A nanobody against a bacterial AMP-binding protein

An aspartate sits near the end of a helix in the target, a bacterial AMP-binding protein, offering a negative charge beside a small hydrophobic patch. Our starting binder, a 114-residue nanobody, lies across this helix and reaches toward the target's N-terminus. All the structures and outcomes here are computed predictions, plausible but untested by experiment.

Target sequence: MKSPSEILPAAAQRYGDKVALIYGGRSFSFNELNDASDRIATALVDRGVRPGQTVSLFSQNRWEWLAAYHGALKAGAVVNPVNVMLTAEELAYVLSDCGSVALFRRCRAGPRRTCPGRAIT

Starting nanobody: DVQLQESGGGLVQAGGSLRLSCAASGSIDSLLLIGWWRQAPGKEREFVARINRNRGTKLADSVKGRFTISIDSAENTLALQMNRLKPEDTAVYYCFALRNRRYWGQGTQVTVSS

A model of the two together, with the target as the first chain:
């Protein structure tokens, strides 16, 4: 049985530049999503994320969320999808309680990631 | 799948040097990252150094200026040259690779005596 981290790479190998997602009036291919997830996985490892550590995703289900989700899986992290309705205080409590070592969030709207990922411990 | 085999660990006095090696089963050039993590007794595994696909290197702040990471493409091996070793560098050193997931070697013990 394949691990979940292999789902997107396998889809990119099979479907390539075919459209995987339409968001904000833009099309994103399987290759583009896979490449973005590779960059995120690389960044997580570079920031010292350990196997089994929790990475929290604070973003509505956008293409950036999918890239971050699969990037975190490739890096061996546990994904914690965070409710975007939480206030800053509620979010800080959840992140502290679950021991999350990184947070990805959508900053300003844009056709690509508009801000770098942030690490919050 | 990527298989990784470390060698070169051992006991060394503080101030000394040691060179670790890691053999990889597949071409290192196809990996997103290849590098080293370490785990000291009672602590979590931590990042040490890596080389990315573009041959860019990154080292943890605690080892910058003392450790050098390199690839021998002809031998398909990764090396970590560790100079001016400190007791705090005592750990099991793991070779790692990133491709479609993270792969680990079995680890090699490095012990730095004071």
């Amino acid at each position: 049985m394949k691990s979940p981290s292999e789902i997107l790479p396998a889809a990119a190998q099979r479907y390539g530049d075919k459209v995987a997602l339409i968001y904000g009036g833009r099309s994103f291919s399987f290759n583009e999503l896979n490449d973005a997830s590779d960059r995120i996985a690389t960044a997580l490892v570079d920031r010292g994320v350990r196997p089994g550590q929790t990475v929290s995703l604070f973003s509505q289900n956008r293409w950036e969320w999918l890239a971050a989700y699969h990037g975190a899986l490739k890096a061996g992290a546990v994904v914690n999808p965070v409710n975007v309705m939480l206030t800053a205080e509620e979010l800080a409590y959840v992140l502290s309680d679950c021991g999350s070592v990184a947070l990805f969030r959508r900053c300003r709207a844009g056709p690509r990631r508009t801000c770098p990922g942030r690490a919050i411990t | 799948d990527v298989q990784l085999q470390e060698s070169g660990g051992g006991l060394v006095q503080a101030g000394g040097s040691l060179r670790l090696s890691c053999a990889a089963s597949g071409s290192i050039d196809s990996l997103l990252l290849i590098g080293w993590w370490r785990q000291a007794p009672g602590k979590e595994r931590e990042f040490v150094a890596r080389i990315n696909r573009n041959r860019g290197t990154k080292l943890a702040d605690s080892v910058k200026g003392r450790f050098t990471i390199s690839i021998d493409s002809a031998e398909n091996t990764l090396a970590l040259q560790m100079n001016r070793l400190k007791p705090e560098d005592t750990a099991v050193y793991y070779c790692f690779a990133l491709r479609n997931r993270r792969y680990w070697g079995q680890g090699t013990q490095v012990t730095v005596s004071s």

Numbering is sequential along each chain, rather than by an antibody scheme. Replacements are always in the binder, and each mutant is built on and compared with the best design so far, the incumbent.

We begin with L32→D in CDR1, R50→Q in CDR2 and R102→K in CDR3. L32 rests on target D38, and binder R50 forms a salt bridge with that aspartate, target D46. R102 lies against target V45 and hydrogen-bonds to the backbone of V49, K74 and A75. Relative to the incumbent, the trio seems to strongly disfavor complex formation. No reliable pose emerges. Placing an acid beside D38 and removing the partner of D46 are both plausible causes.

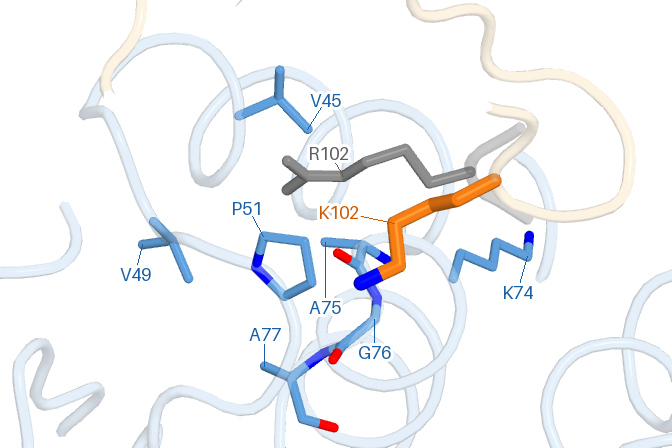
R102→K laid onto the earlier pose near target V45, V49, K74 and A75, with the old side chain gray, the new one orange and the target blue. Here and below, any dashes link polar atoms that lie close in one sampled model; the text follows the consensus of the predictions, so the two can differ.

Next, L32→D comes with N100→W and R101→K in CDR3. N100 touches target P9 and hydrogen-bonds through its backbone to S5, while R101 only grazes target S5, E6 and K74. Owing to these replacements, the modelled complex weakens sharply and has no dependable pose. The recurring aspartate is a suspect, but so is the bulky tryptophan.

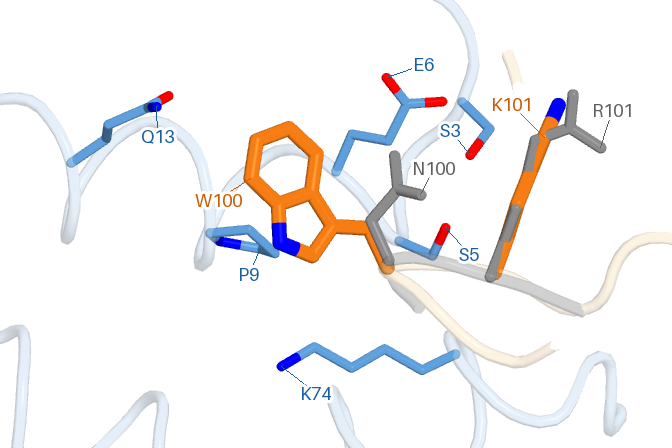
N100→W and R101→K near target S5, E6, P9 and K74.

R99→I changes a CDR3 residue that just brushes target D38. This mutant's affinity is estimated to be lower than the incumbent's. The isoleucine makes only glancing contact with D38 and K74, so the cost may be lost long-range attraction to the acid.

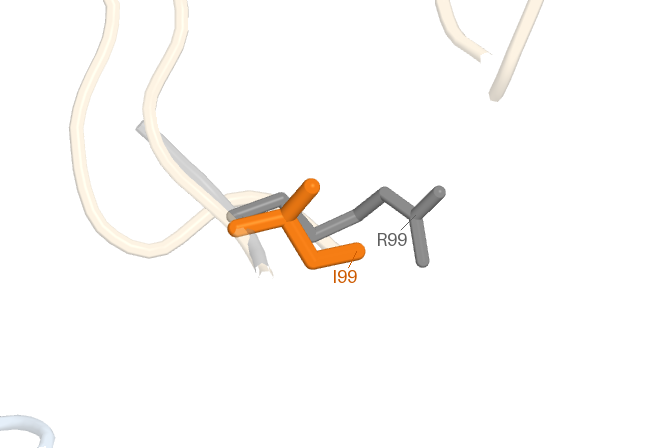
R99→I, with no target residue close enough to draw.

L98→Y enlarges a CDR3 side chain resting on target A41. The replacement seems to disfavor complex formation. The tyrosine hydrogen-bonds to target D38 and lies against it, A41, T42 and K74, and binder L32 gains target T42. However, binder N100 loses its backbone bond to target S5, suggesting that the ring fits by displacing the loop.

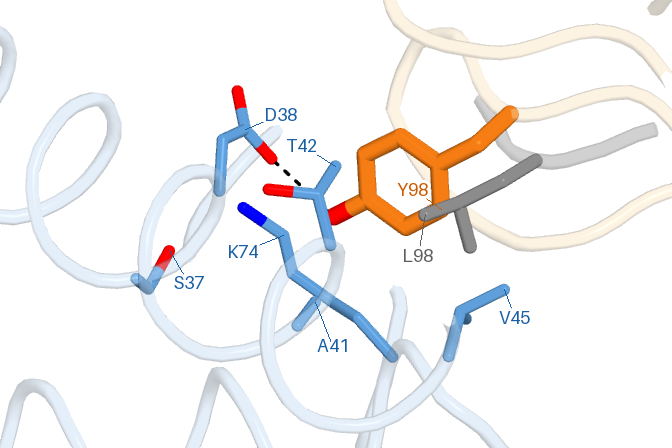
L98→Y near target D38, A41, T42 and K74.

Binder R50→K keeps the positive charge that pairs with target D46. Owing to this one replacement, the predicted complex weakens greatly. It has no trustworthy pose, so charge alone appears insufficient. Arginine's reach and its flat guanidinium group, which can engage both carboxylate oxygens, probably matter.

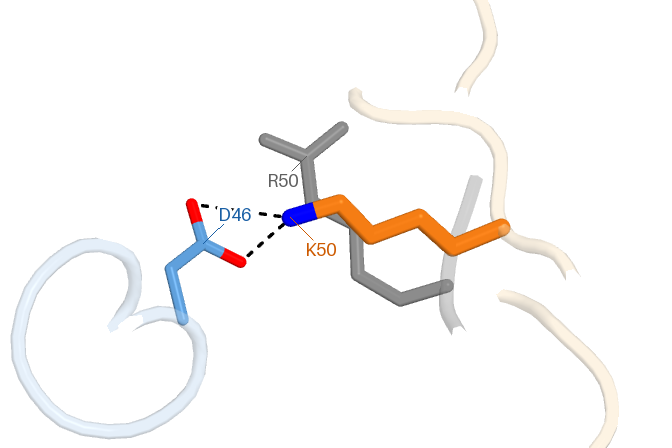
Binder R50→K beside target D46.

L33→M alters the CDR1 residue covering target T42 and V45. The estimated affinity is close to the incumbent's, and we keep leucine. Methionine covers the same patch, as a flexible hydrophobic chain might. Elsewhere, binder D1 approaches the like-charged target E6, and binder E44 stops packing against target R50.

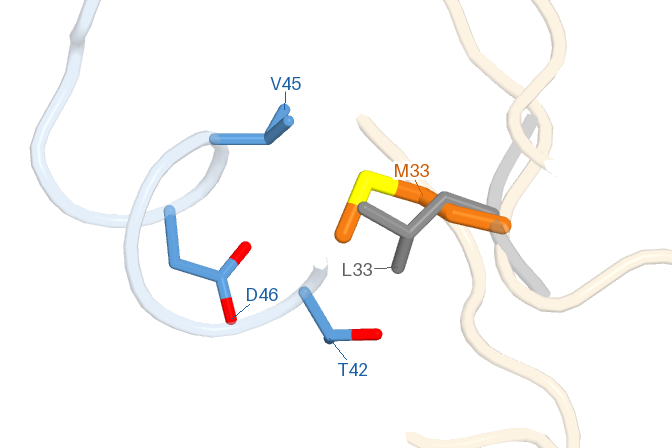
L33→M near target T42, V45 and D46.

R102→L removes the side chain that lies on target V45 and reaches the backbone of V49 and A75. This seems to favor complex formation, and the mutant becomes the incumbent. Leucine keeps the backbone-to-backbone bond with target K74 and settles against A75, although binder N100 loses its bond to target S5. Arginine's hydrogen bonds may not have repaid the cost of confining a charge in this rather nonpolar corner.

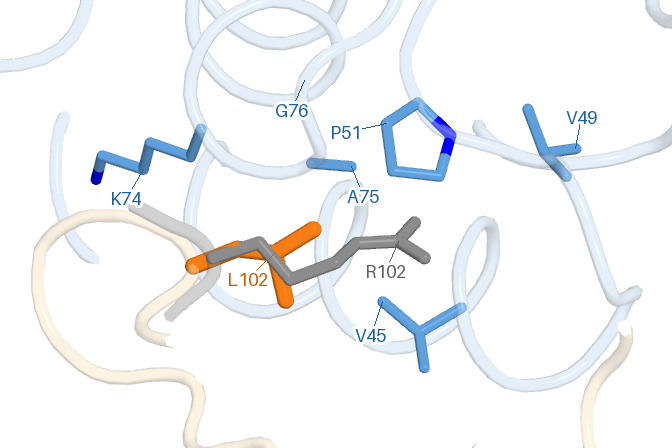
R102→L near target V45, V49, K74 and A75.

L33→I puts an isomer of leucine over target T42 and V45. With it, the computed complex weakens. The same target residues are touched, so the contacts offer no explanation; branching next to the backbone may fit less well than leucine or methionine.

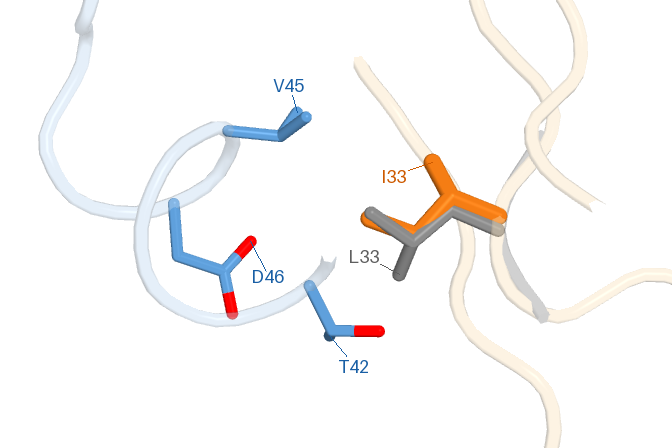
L33→I near target T42, V45 and D46.

K58→D reverses the charge of a CDR2 residue lying against target D46. The mutant's affinity is estimated to be far below the incumbent's, and no convincing pose is found. Repulsion between neighboring carboxylates is the likely reason.

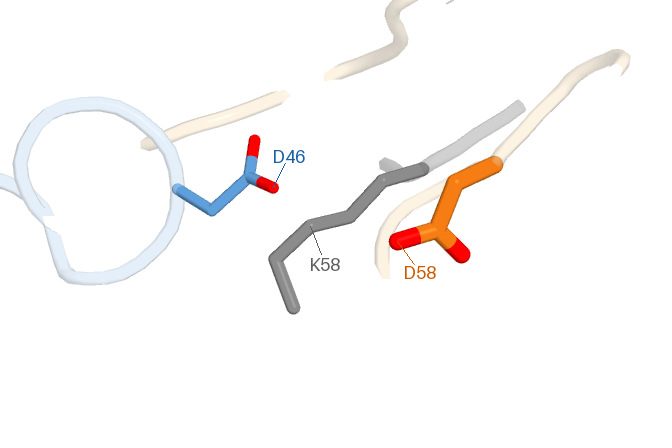
K58→D beside target D46.

N100→Q, R101→Y and L102→Y rework CDR3 together. In the incumbent, N100 touches target P9, R101 has a salt bridge with target E6, and L102 meets target K74 and A75. The combination seems to favor complex formation, and all three are carried forward. Q100 restores the backbone bond to target S5 and touches E6, Y101 spreads over target K2, S3 and E6, and Y102 rests on target P51 and A75.

The wider interface shifts too. Binder D1 and R53 gain salt bridges with target K2 and D38, respectively, while binder F96, L98 and W104 ease away from target V45, A41 and P51. The broad rings may suit these surfaces, but no single replacement can take the credit.

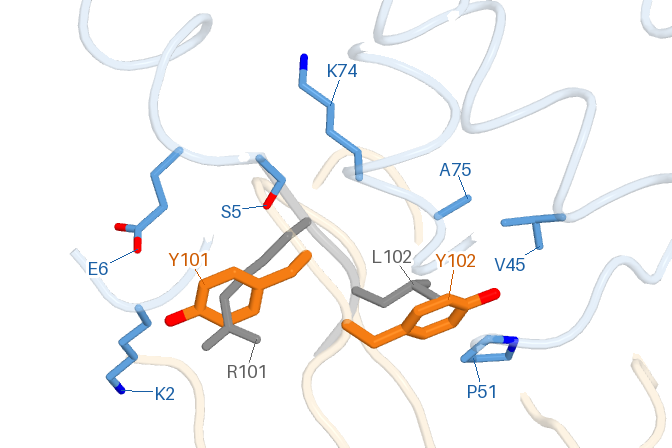
L102→Y and R101→Y near target K2, E6, P51 and A75.

L32→H, binder R50→A and Q100→L alter the contacts with target D38, D46, and S5 and E6, respectively. Owing to these replacements, the modelled complex weakens severely and cannot be placed with confidence. Given the lysine result at position 50, losing the arginine could be enough.

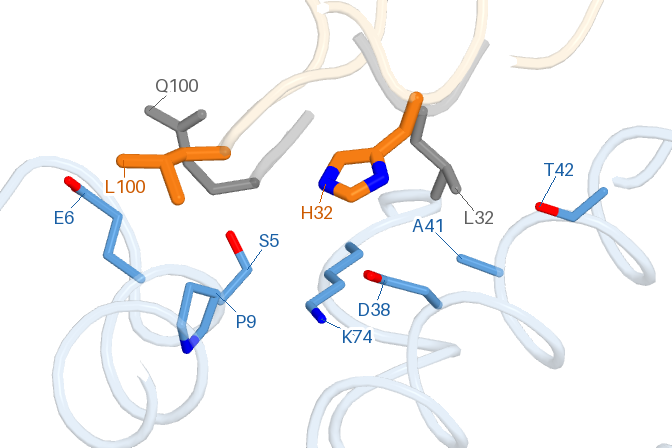
L32→H and Q100→L laid onto the earlier pose near target S5, E6, P9 and D38.

Y102→F removes just the hydroxyl from the ring on target P51 and A75. The estimated affinity is much lower than the incumbent's. Yet phenylalanine keeps both contacts and adds target V45 and a backbone bond to K74, while binder F96, L98 and W104 regain their packing. Binder F47 loses target V45, and binder R53 loses its bridge to target D38. The hydroxyl may influence how the nanobody sits, but it had no evident hydrogen bond, and the contacts do not explain so large a drop.

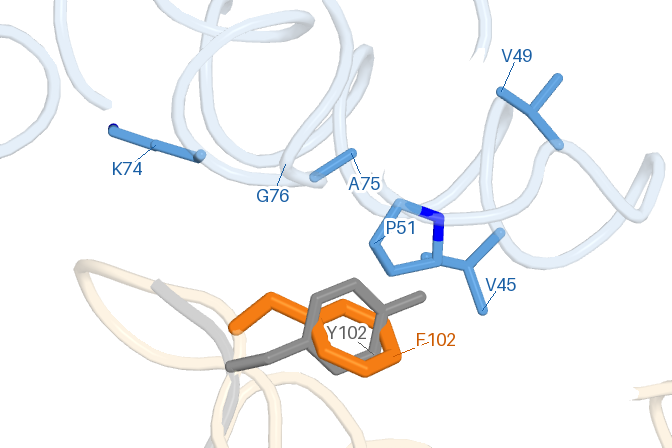
Y102→F near target V45, P51, K74 and A75.

L32→I, F96→V and Y101→R change the residue on target D38, a CDR3 ring skimming target V45, and the ring over target K2, S3 and E6. Together they seem to strongly disfavor complex formation, leaving no credible pose. Arginine at 101 was compatible with earlier poses, which casts some suspicion on the other two.

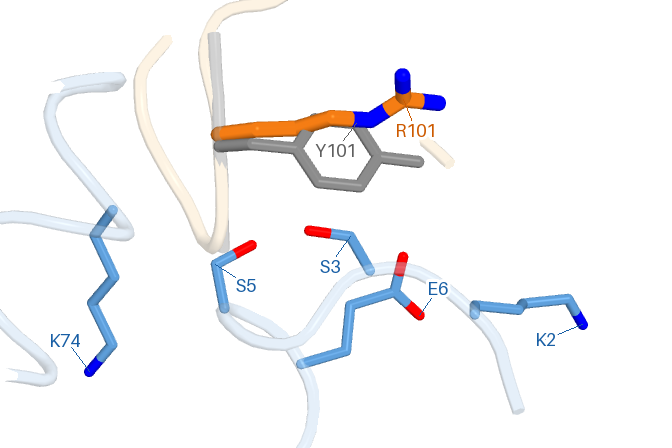
Y101→R near target K2, S3, S5 and E6.

K58→L makes the side chain against target D46 neutral. The predicted complex holds about as before, and the incumbent stays. Leucine still touches D46, binder F96 and L98 regain their packing, and the bridge from binder R53 to target D38 disappears. Position 58 apparently can do without a positive charge, provided it is not given a negative one. The R53 bridge also looks dispensable here.

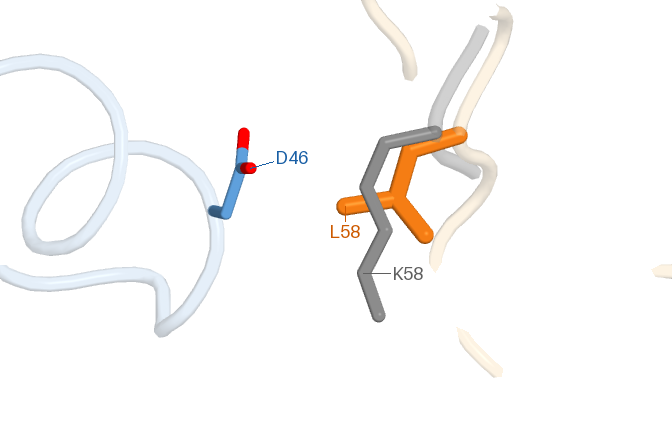
K58→L beside target D46.

Q100→S, Y101→T and Y102→R alter the stretch running from target K2, S3, S5 and E6 to P51 and A75. This mutant's affinity is estimated to be far lower than the incumbent's. S100 hydrogen-bonds to target S5 and E6, and R102 recovers its bonds to the target backbone, but T101 scarcely reaches the surface. Binder D1 and R53 lose their salt bridges. The added hydrogen bonds apparently cannot compensate for what the tyrosines provided.

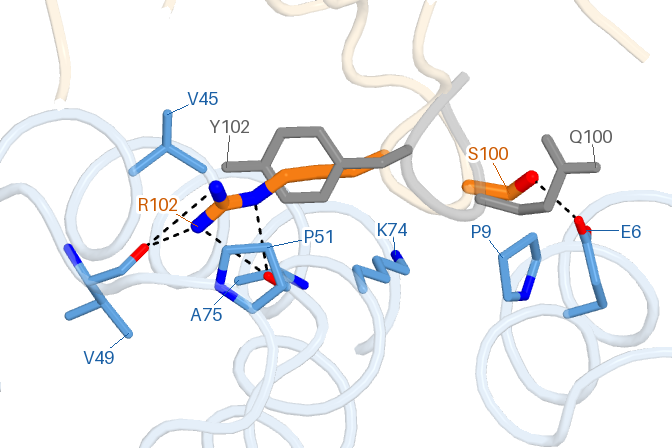
Y102→R and Q100→S near target E6, P9, V49, P51 and A75.

L32→A, Y101→H and Y102→F trim the residues on target D38, on K2, S3 and E6, and on P51 and A75. They seem to strongly disfavor complex formation. A32 still touches D38 and F102 adds target V45, but H101 makes only marginal contact, and binder D1 loses target K2. Since Y102→F was costly alone, the others need not be responsible.

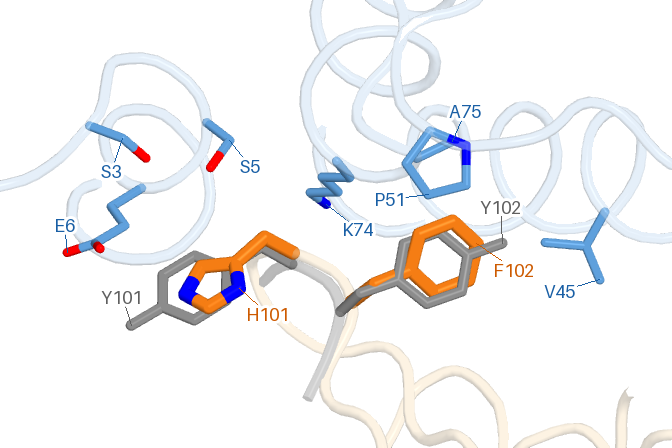
Y102→F and Y101→H near target S3, E6, V45, P51 and A75.

Q100→T shortens the residue that bonds to target S5 and touches E6. The computed complex remains about as strong, so glutamine stays. Threonine preserves both contacts and adds target P9. The bond to S5 uses the binder's backbone, which probably explains the tolerance.

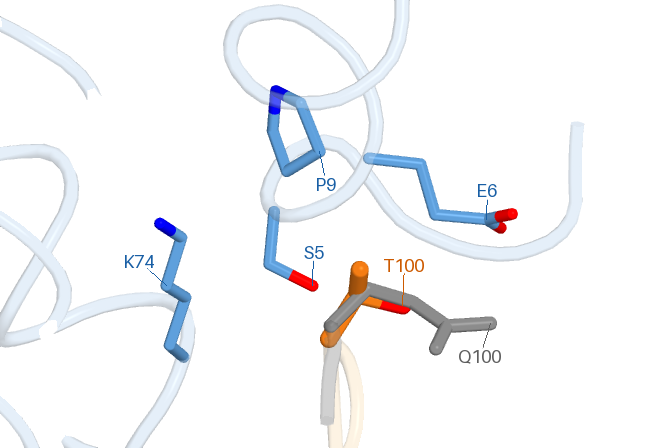
Q100→T near target S5, E6 and P9.

L32→Y sets an aromatic ring where leucine meets target D38. The estimated affinity falls far below the incumbent's, with no reliable pose. Here position 32 is changed alone, and the likeliest reading is that there is too little room against the helix.

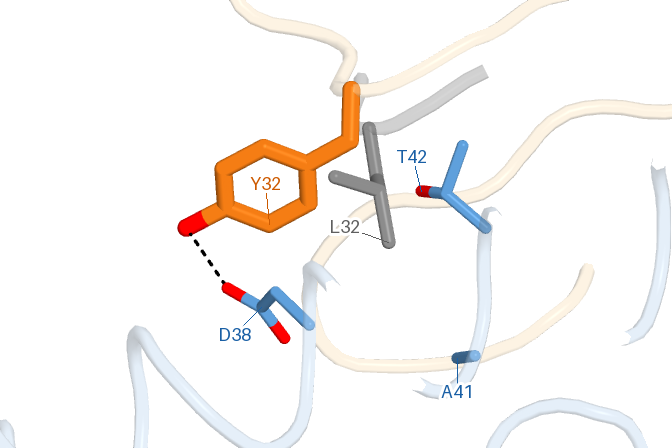
L32→Y near target D38, A41 and T42.

L98→R, Y101→L and Y102→L replace a leucine that now only skims target A41, V45 and K74, along with the rings over target K2, S3 and E6 and over P51 and A75. The set seems to strongly disfavor complex formation, and no pose is convincing. A positive charge near target K74 and the loss of both rings could each contribute.

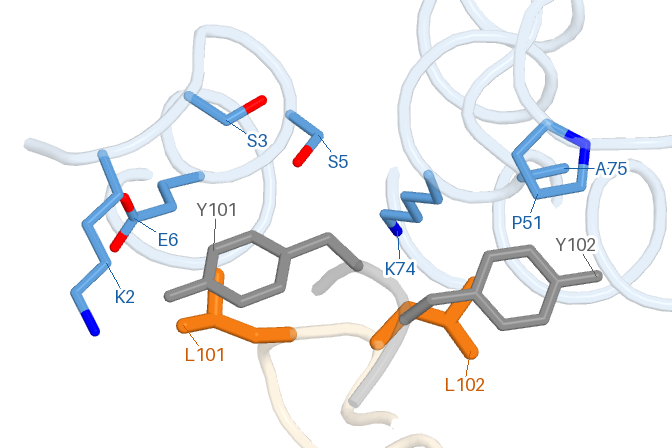
Y102→L and Y101→L laid onto the earlier pose near target K2, E6, P51 and A75.

The best design overall therefore carries N100→Q, R101→Y and R102→Y, the last reached by way of leucine. It is predicted to bind far better than the start, with a confidently modelled interface.

Final nanobody: DVQLQESGGGLVQAGGSLRLSCAASGSIDSLLLIGWWRQAPGKEREFVARINRNRGTKLADSVKGRFTISIDSAENTLALQMNRLKPEDTAVYYCFALRQYYYWGQGTQVTVSS

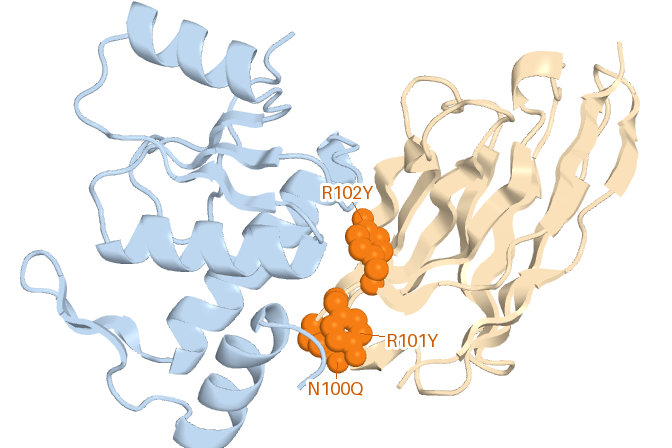
The whole final complex, with the target pale blue, the binder pale orange and the side chains that differ from the start as orange spheres.

For this target, the predictions favor a binder with arginine at 50 to pair with target D46, and lysine or leucine beside it at 58. Along the helix they favor leucine at 32 against target D38, and leucine or methionine at 33 over target T42 and V45. Binder W37, E44 and F47 complete the interface at target G48, R50 and V45, though they were never varied.

In CDR3 they favor leucine at 98, arginine at 99, and glutamine or threonine at 100 with its backbone bonded to target S5. Tyrosine is preferred at 102 against target P51 and A75, and probably at 101 over the target's N-terminus, although that position was never changed alone. They argue against an acid at 58, lysine at 50, tyrosine at 32 or 98, isoleucine at 33 or 99, and phenylalanine at 102, even where the replacement appears to add contacts.